# Antibody replacements against a Pseudodesulfovibrio coil-containing protein

The target is a coil-containing protein from Pseudodesulfovibrio, or possibly one domain of it.

Target sequence: MNENAKIRELEAQVKRLQKDCAEAYQAFGHLSYYFDDDECKDCEKILDNLAAAANGDPRPHDDLHPWPRGKLTYVPDDEE

The binder is an antibody Fv, with its heavy chain (HC) and light chain (LC) each numbered sequentially.

Starting sequences: VH: QVQLQQPGAELVKPGASVKLSCKASGYDSPFYKIHWVKQRPGHGLEWIGEIDMVILIENYNEKIQKKATLTADKSSSTAFMQLSSLTSEDSAVYYCARRVYFHSEPVWGAGTTVTVSS VL: DILLTQSPAILSVSPGERVSFSCRASQSVDDVLHWYQQRTNGSPRLLIKYATKLLSGIPSRFSGSGSGTDFTLSINSVESEDIANYYCQQTYSRRLTFGSGTKLEIK

The two are predicted to dock like this:
């Protein structure tokens, strides 16, 4: 297998990964319908990175914070 | 404040096509979908489909014949819905609505009234 | 698709009365059900999100309850400005659906 054949193989792998990122983006984005305004602040950054990967664009966020391990704070619905 | 601008009315002949626009203005999150909803006079709300404004992938109501085609122009923050082969059953108000991921409060346009007839 | 059935189609009540709107889903949508108000010639307006959460700016006379398949919107003292159509909507599925609607009339 020469270098041109390897390039085509790598391009096919990249296309497959871009599709996986697009599907992950859509699935994760739909999860937003299950959660109200008290969500992880890094979730939008993760979606932004997935969308960029799906589009073949540079990664926008290199500094993702760890997801919080604390407890959820109750916020009454009458004051959002 | 985000607003969705839709033309007020479209008069079209049976058998023709029409392309409806929905332009977002104001502060926008990069993660939003534009939904399209049909309402015939005296009827309820019917979801037509959605388009993701970031990756430009559509999702349609499969129980409705492929009457509508959703597209978007990312650079102008405008979503489009083309309705084809129009009949009197397509006469309705067509709303667009914007939802940002992880924000559950949509913004609605005022709707475009499409009238199919003479 | 998840069918949302609203009953009754028309509610006719006197000012100050309590009224309840019913929405039944063909399968569980957990609490991912929302209530909209639509006045004549108006766009849909979100009242209640996630079955029970009242949106900011909506009068406290509105409330929601239920989970799974059976949901209720209530107005504890109807006012003339509440004349409208009311729709439930589920966003549990990627294929969003609206209920058939209930029209509220004031005698």
């Amino acid at each position: 297998m020469n270098e041109n054949a390897k390039i085509r193989e790598l391009e096919a792998q990249v296309k497959r990964l871009q599709k996986d990122c697009a599907e992950a983006y859509q699935a994760f984005g739909h999860l937003s319908y299950y959660f109200d305004d008290d969500e992880c602040k890094d979730c939008e950054k993760i979606l932004d990175n997935l969308a960029a990967a799906a589009n073949g664009d540079p990664r926008p966020h290199d500094d993702l914070h760890p997801w919080p391990r604390g407890k959820l704070t109750y916020v009454p619905d009458d004051e959002e | 404040q985000v607003q969705l601008q839709q033309p007020g009315a479209e008069l079209v002949k049976p058998g023709a096509s029409v392309k409806l626009s929905c332009k977002a203005s104001g502060y926008d999150s990069p993660f939003y979908k534009i939904h399209w909803v049909k309402q015939r006079p005296g009827h309820g709300l019917e979801w037509i489909g959605e388009i993701d404004m970031v990756i430009l992938i559509e999702n349609y109501n499969e129980k409705i014949q492929k009457k509508a085609t959703l597209t978007a122009d990312k650079s102008s923050s405008t979503a489009f819905m083309q309705l084809s082969s129009l009949t009197s059953e397509d006469s309705a108000v067509y709303y667009c609505a914007r939802r940002v991921y992880f924000h559950s409060e949509p913004v609605w346009g005022a709707g475009t009234t499409v009238t199919v007839s003479s | 698709d998840i069918l949302l059935t609203q009953s009754p189609a028309i509610l006719s009540v006197s000012p100050g009365e309590r009224v309840s709107f019913s929405c039944r889903a063909s399968q569980s949508v957990d609490d991912v059900l929302h209530w909209y108000q639509q006045r004549t010639n108006g766009s849909p307006r979100l009242l209640i999100k996630y079955a029970t959460k009242l949106l900011s700016g909506i009068p406290s006379r509105f409330s929601g309850s239920g989970s799974g398949t059976d949901f209720t919107l209530s107005i504890n003292s109807v006012e003339s400005e509440d004349i409208a159509n009311y729709y439930c909507q589920q966003t549990y599925s990627r294929r969003l659906t609206f209920g058939s609607g209930t029209k509220l009339e004031i005698k």

The target site is mostly helical, running from Ala22 to Asn55, with a loop that includes Phe35, Asp36 and Asp37. All structures and binding outcomes here are computed, not measured. Each variant is compared with the parent sequence, the best design up to that point.

## HC I55V, HC I57L and LC R94E

What's the binding outcome of HC I55V and I57L with LC R94E?

Prediction: No meaningful shift. HC Val55 keeps target Tyr25 and Ala51 but loses Gln26, while HC Leu57 holds Gln26 and adds Ala22. LC Glu94 only grazes target His30, where arginine lay against both His30 and Gln26. These changes may offset one another.

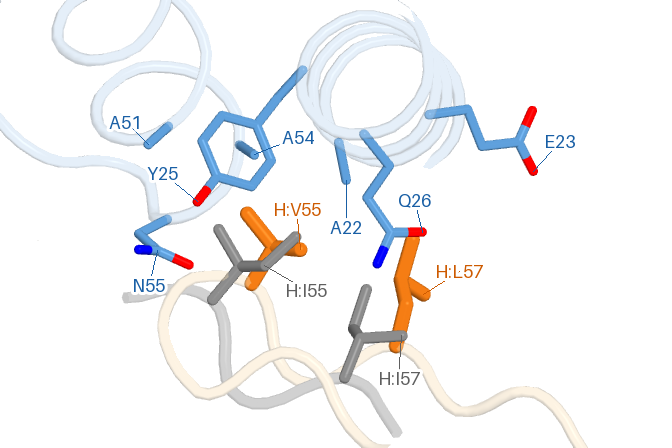
HC I55V and I57L near target Ala22, Tyr25, Gln26 and Ala51, with old side chains gray, new ones orange and target residues blue. Only one of the repeated predictions is pictured each time, with dashes for its possible hydrogen bonds; the discussion ignores those that don't recur across predictions.

## HC I57E, HC F102Y and LC Y92D

How do HC I57E and F102Y with LC Y92D affect target engagement?

Prediction: Probably weaker engagement. In the parent sequence, HC Phe102 nestles among target Phe28, Phe35, Cys43 and Leu47, HC Ile57 meets Gln26, and LC Tyr92 meets Tyr34. The variant cannot be placed reliably. Added polarity may be costly, but no replacement is isolated.

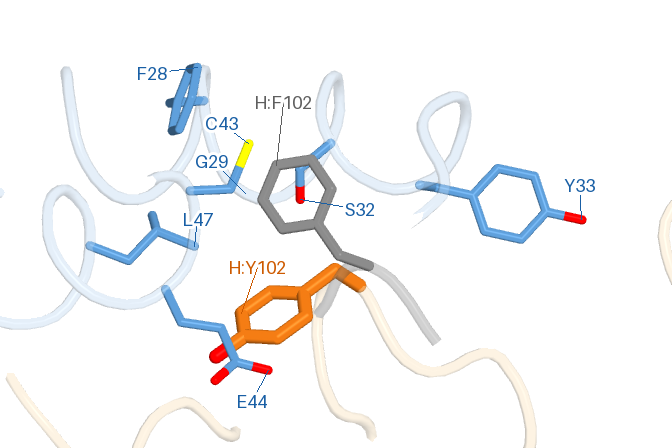
HC F102Y near target Phe28, Ser32, Cys43 and Leu47.

## LC L54P

Is the LC L54P variant a stronger binder?

Prediction: No, it binds about as well. Neither side chain at this CDR-L2 position makes lasting contact with the target.

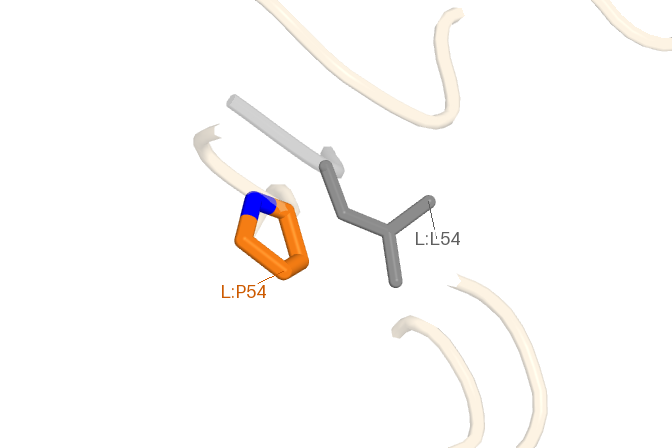
LC L54P, with no target residue close enough to draw.

## HC D52N

What's the binding outcome of HC D52N?

Prediction: A reduction. Asp52 in CDR-H2 hydrogen-bonds to target Tyr25. Asparagine is similar in size but uncharged, and the variant's placement is too uncertain to explain the loss.

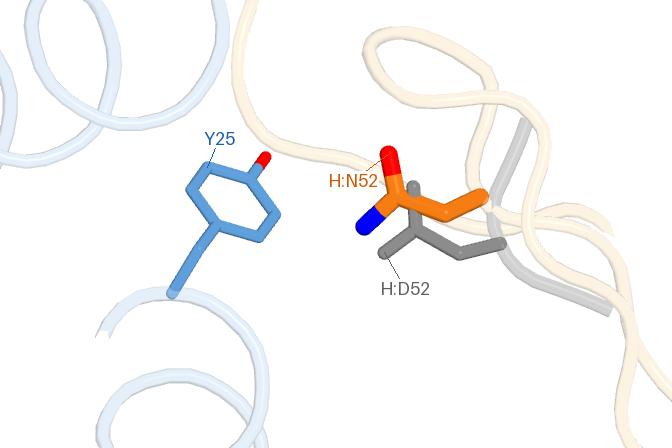
HC D52N beside target Tyr25.

## HC K33S, Y101I and F102P

What do HC K33S, Y101I and F102P mean for target engagement?

Prediction: Probably weaker engagement. HC Lys33 only brushes the target, but Tyr101 covers target Tyr25, Gly29 and Leu47, and Phe102's backbone bonds to target Ser32. No dependable arrangement emerges. Losing both CDR-H3 rings is a plausible cause, and proline also lacks a backbone NH.

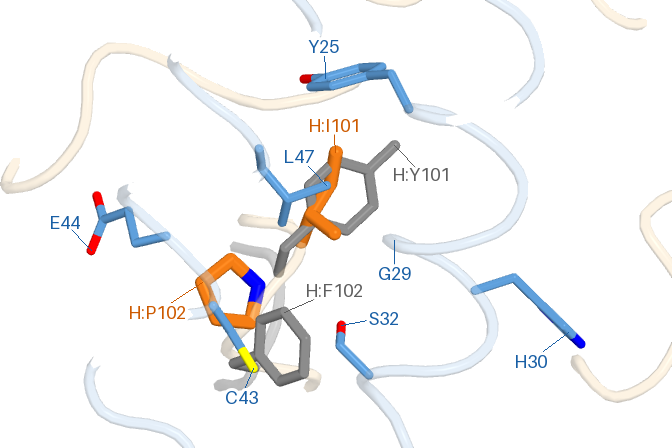
HC F102P and Y101I near target Tyr25, Gly29, Ser32 and Leu47.

## HC R99N and F102Q

Is the HC R99N, F102Q variant a stronger binder?

Prediction: No, it's a weaker binder. HC Arg99 rests against target Tyr33, and Phe102 occupies a largely nonpolar patch. Polar amides may suit these surfaces poorly, though the new contacts are unresolved.

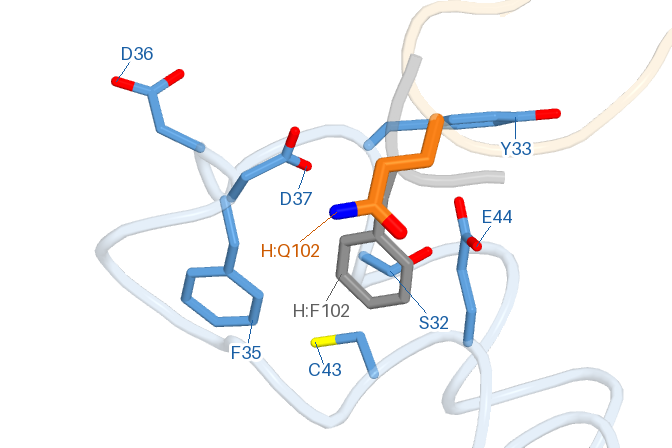
HC F102Q near target Ser32, Phe35 and Cys43.

## HC K33Y and I55M

What's the binding outcome of HC K33Y and I55M?

Prediction: A reduction. HC Lys33 skims target Tyr33, while Ile55 fits against target Tyr25, Gln26 and Ala51. A bulky ring or a longer chain could crowd the interface, but no trustworthy structure confirms this.

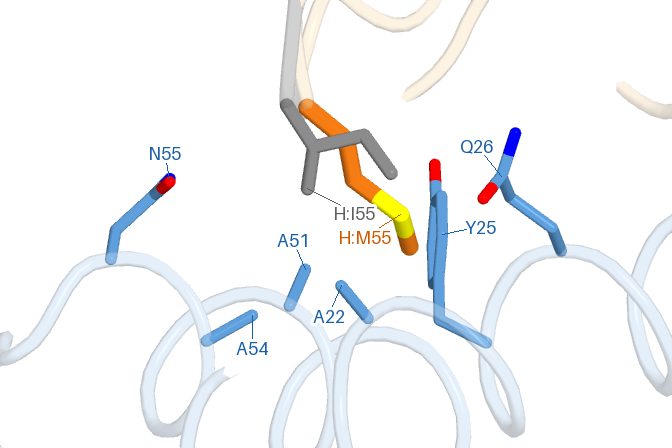
HC I55M laid onto the parent's pose, near target Tyr25, Gln26 and Ala51.

## HC P30R and F31H

How do HC P30R and F31H affect target engagement?

Prediction: Probably stronger engagement. In CDR-H1, Pro30 has no steady contact, whereas Arg30 forms a salt bridge with target Asp48. His31 retains phenylalanine's packing against target Tyr25, Leu47 and Asp48, loses Glu44, and adds hydrogen bonds to Tyr25 and Asp48. Meanwhile, HC Asp52 loses its bond to Tyr25.

Supplying polar partners to this acidic stretch likely helps, although the two effects cannot be separated. Both replacements enter the parent sequence.

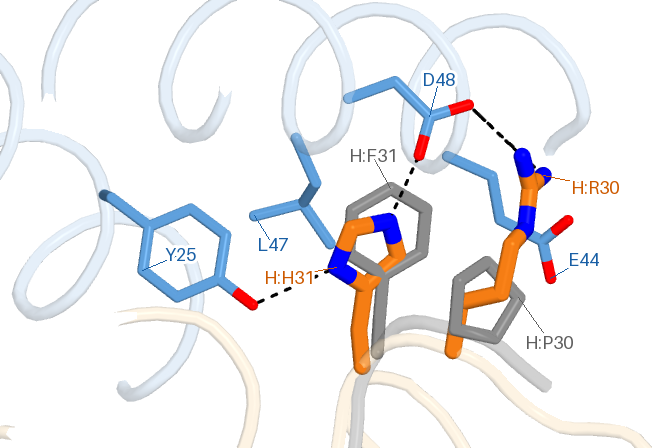
HC F31H and P30R near target Tyr25, Glu44, Leu47 and Asp48.

## HC R30W, V54E and R99L

Is the HC R30W, V54E, R99L variant a stronger binder?

Prediction: No, it's a far weaker binder. Tryptophan cannot reproduce the salt bridge to target Asp48, glutamate puts charge where valine meets target Tyr25, and leucine lacks arginine's means of bonding to the target Ser32 backbone. With the variant's position uncertain, any of these could contribute.

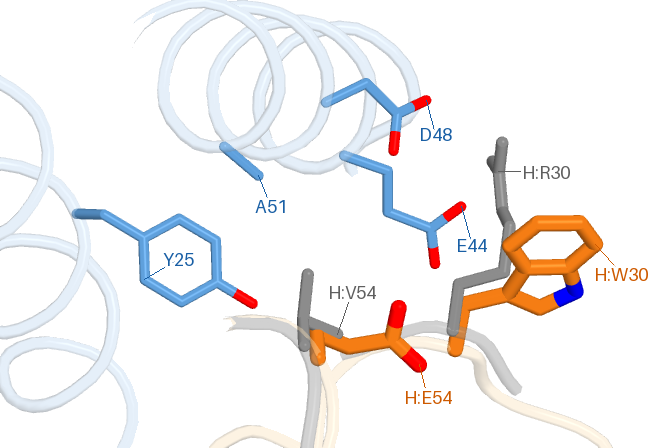
HC R30W and V54E laid onto the parent's pose, near target Tyr25 and Asp48.

## HC S29Y

What's the binding outcome of HC S29Y?

Prediction: No meaningful shift. Neither residue at this CDR-H1 position holds the target steadily. Elsewhere, contacts with target Ala22 and Phe35 lapse at no evident cost.

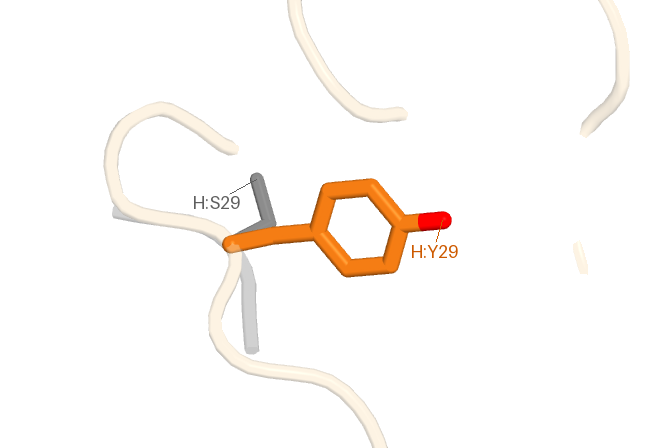
HC S29Y, with no target residue within drawing range.

## LC Y92F

What does LC Y92F mean for target engagement?

Prediction: Probably stronger engagement. This CDR-L3 residue sheds its hydroxyl and keeps its backbone hydrogen bond to target His30, but loses its packing and backbone bond with target Tyr34. The contacts do not explain the gain. Phe92 is carried forward.

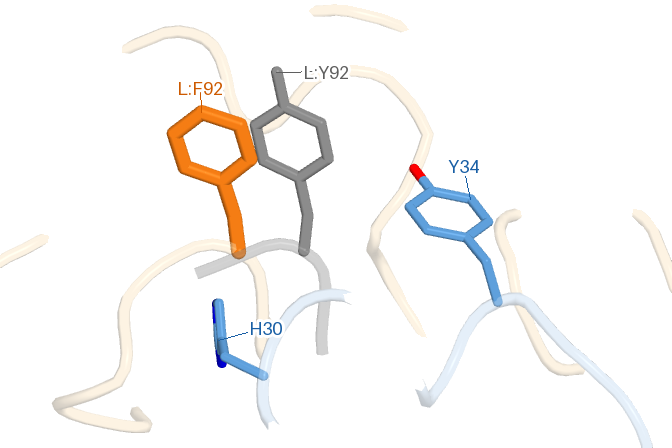
LC Y92F beside target His30 and Tyr34.

## HC V100P

Is the HC V100P variant a stronger binder?

Prediction: No, it's a weaker binder. Both residues only graze target Tyr33, but neighboring HC Arg99 loses its hold on that residue, and HC Phe102 leaves target Phe28. Proline may distort CDR-H3, outweighing a new salt bridge from HC Arg30 to target Glu44.

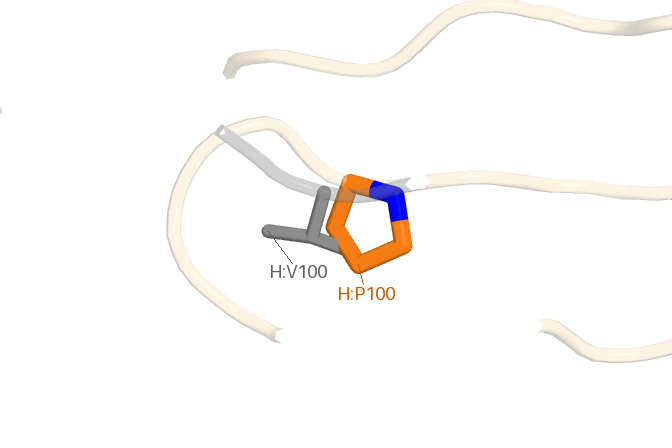
HC V100P, with no target residue near enough to show.

## HC D52A, Y101E and F102L

What's the binding outcome of HC D52A, Y101E and F102L?

Prediction: A large reduction. HC Ala52 stays as marginal as aspartate. Glu101 keeps only target Gly29, giving up Tyr25, Tyr33 and Leu47. Leu102 still reaches target Ser32, Cys43 and Leu47 and adds Glu44, but loses Phe28, Phe35 and a backbone bond with Asp37. Lost aromatic packing is the likeliest cause.

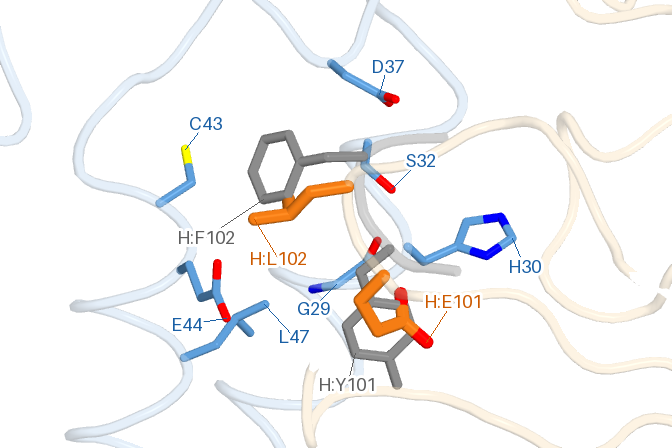
HC F102L and Y101E near target Gly29, Ser32, Cys43 and Leu47.

## LC K49E

How does LC K49E affect target engagement?

Prediction: Probably weaker engagement. This framework lysine lies at the edge of contact with target Asp36. Glutamate hydrogen-bonds to target Tyr33, while HC Arg99 loses its contacts there. Negative charge beside the acidic loop is probably unfavorable.

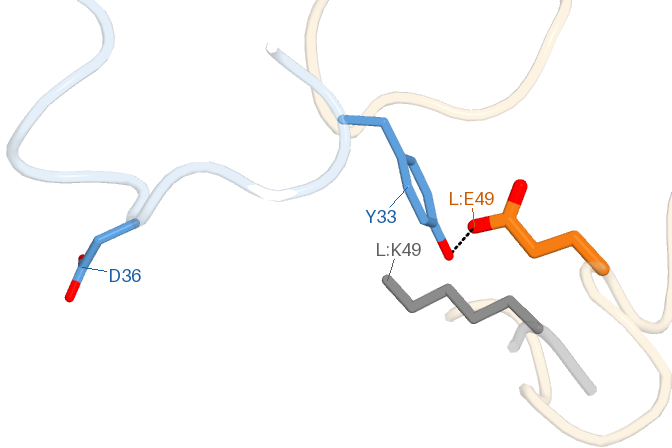
LC K49E near target Tyr33 and Asp36.

## HC R99I

Is the HC R99I variant a stronger binder?

Prediction: No, it's a far weaker binder. Isoleucine still lies against target Tyr33, but the backbone hydrogen bond to it disappears, as do bonds from HC Phe102 and His103 to target Asp37. Arginine's length and charge may help position CDR-H3, consistent with the asparagine and leucine variants.

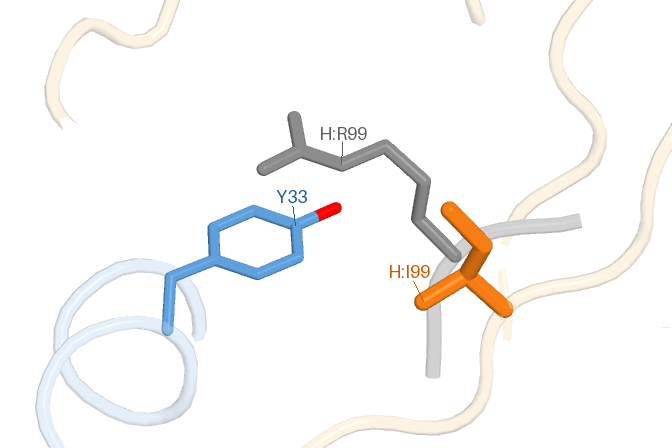
HC R99I beside target Tyr33.

## HC D52I, LC V32F and LC R94P

What's the binding outcome of HC D52I with LC V32F and R94P?

Prediction: An improvement. HC Ile52 settles against target Tyr25 and Gln26, which aspartate now only skims. LC Phe32 keeps valine's contact with target Tyr34, and LC Pro94 keeps arginine's with His30. HC His35 gains a hydrogen bond to target Tyr33, while HC Arg99 loses its backbone bond there. Fuller nonpolar packing may explain the gain, though no replacement is tested alone. All three are kept.

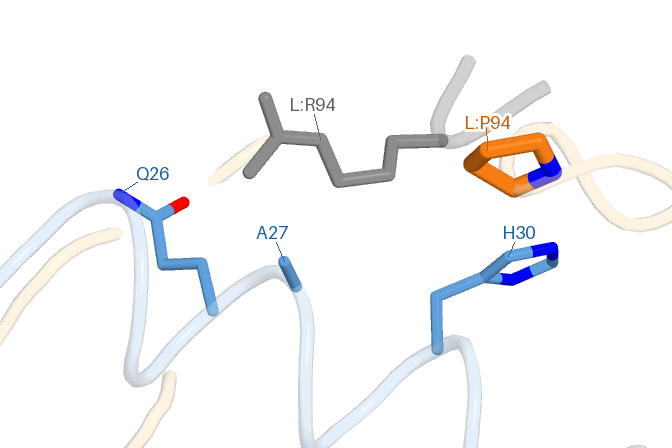
LC R94P near target Gln26, Ala27 and His30.

## What the target wants from a binder

The best design combines HC P30R, F31H and D52I with LC V32F, Y92F and R94P. It is predicted to bind far better than the starting design, with moderate confidence in the modelled interface.

Final sequences: VH: QVQLQQPGAELVKPGASVKLSCKASGYDSRHYKIHWVKQRPGHGLEWIGEIIMVILIENYNEKIQKKATLTADKSSSTAFMQLSSLTSEDSAVYYCARRVYFHSEPVWGAGTTVTVSS VL: DILLTQSPAILSVSPGERVSFSCRASQSVDDFLHWYQQRTNGSPRLLIKYATKLLSGIPSRFSGSGSGTDFTLSINSVESEDIANYYCQQTFSPRLTFGSGTKLEIK

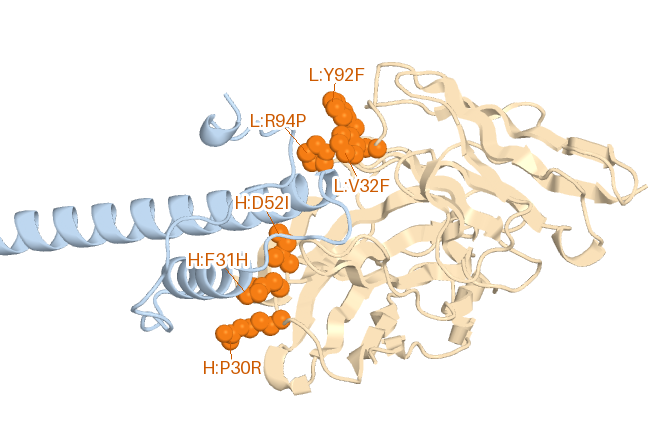
The final complex, with the target pale blue, the binder pale orange and side chains that differ from the start as orange spheres.

The predictions favor an aromatic center, with HC Tyr101 and Phe102 covering target Phe28, Gly29, Phe35 and Leu47, and HC Arg99 beside Tyr33. Aliphatic side chains at HC 52, 54, 55 and 57 suit the surface around target Tyr25, Gln26 and Ala51. LC Phe32, Phe92 and Pro94 meet target His30 and Tyr34.

At the acidic edges, they favor positive charges and hydrogen-bond donors: HC Arg30 and His31 for target Asp48, and LC Lys49 and Lys53 for the Asp36 loop.

They disfavor isoleucine at HC 99, proline at HC 100, asparagine at HC 52 and glutamate at LC 49. Replacing HC Tyr101 or Phe102 also looks costly, although that evidence comes only from combined replacements.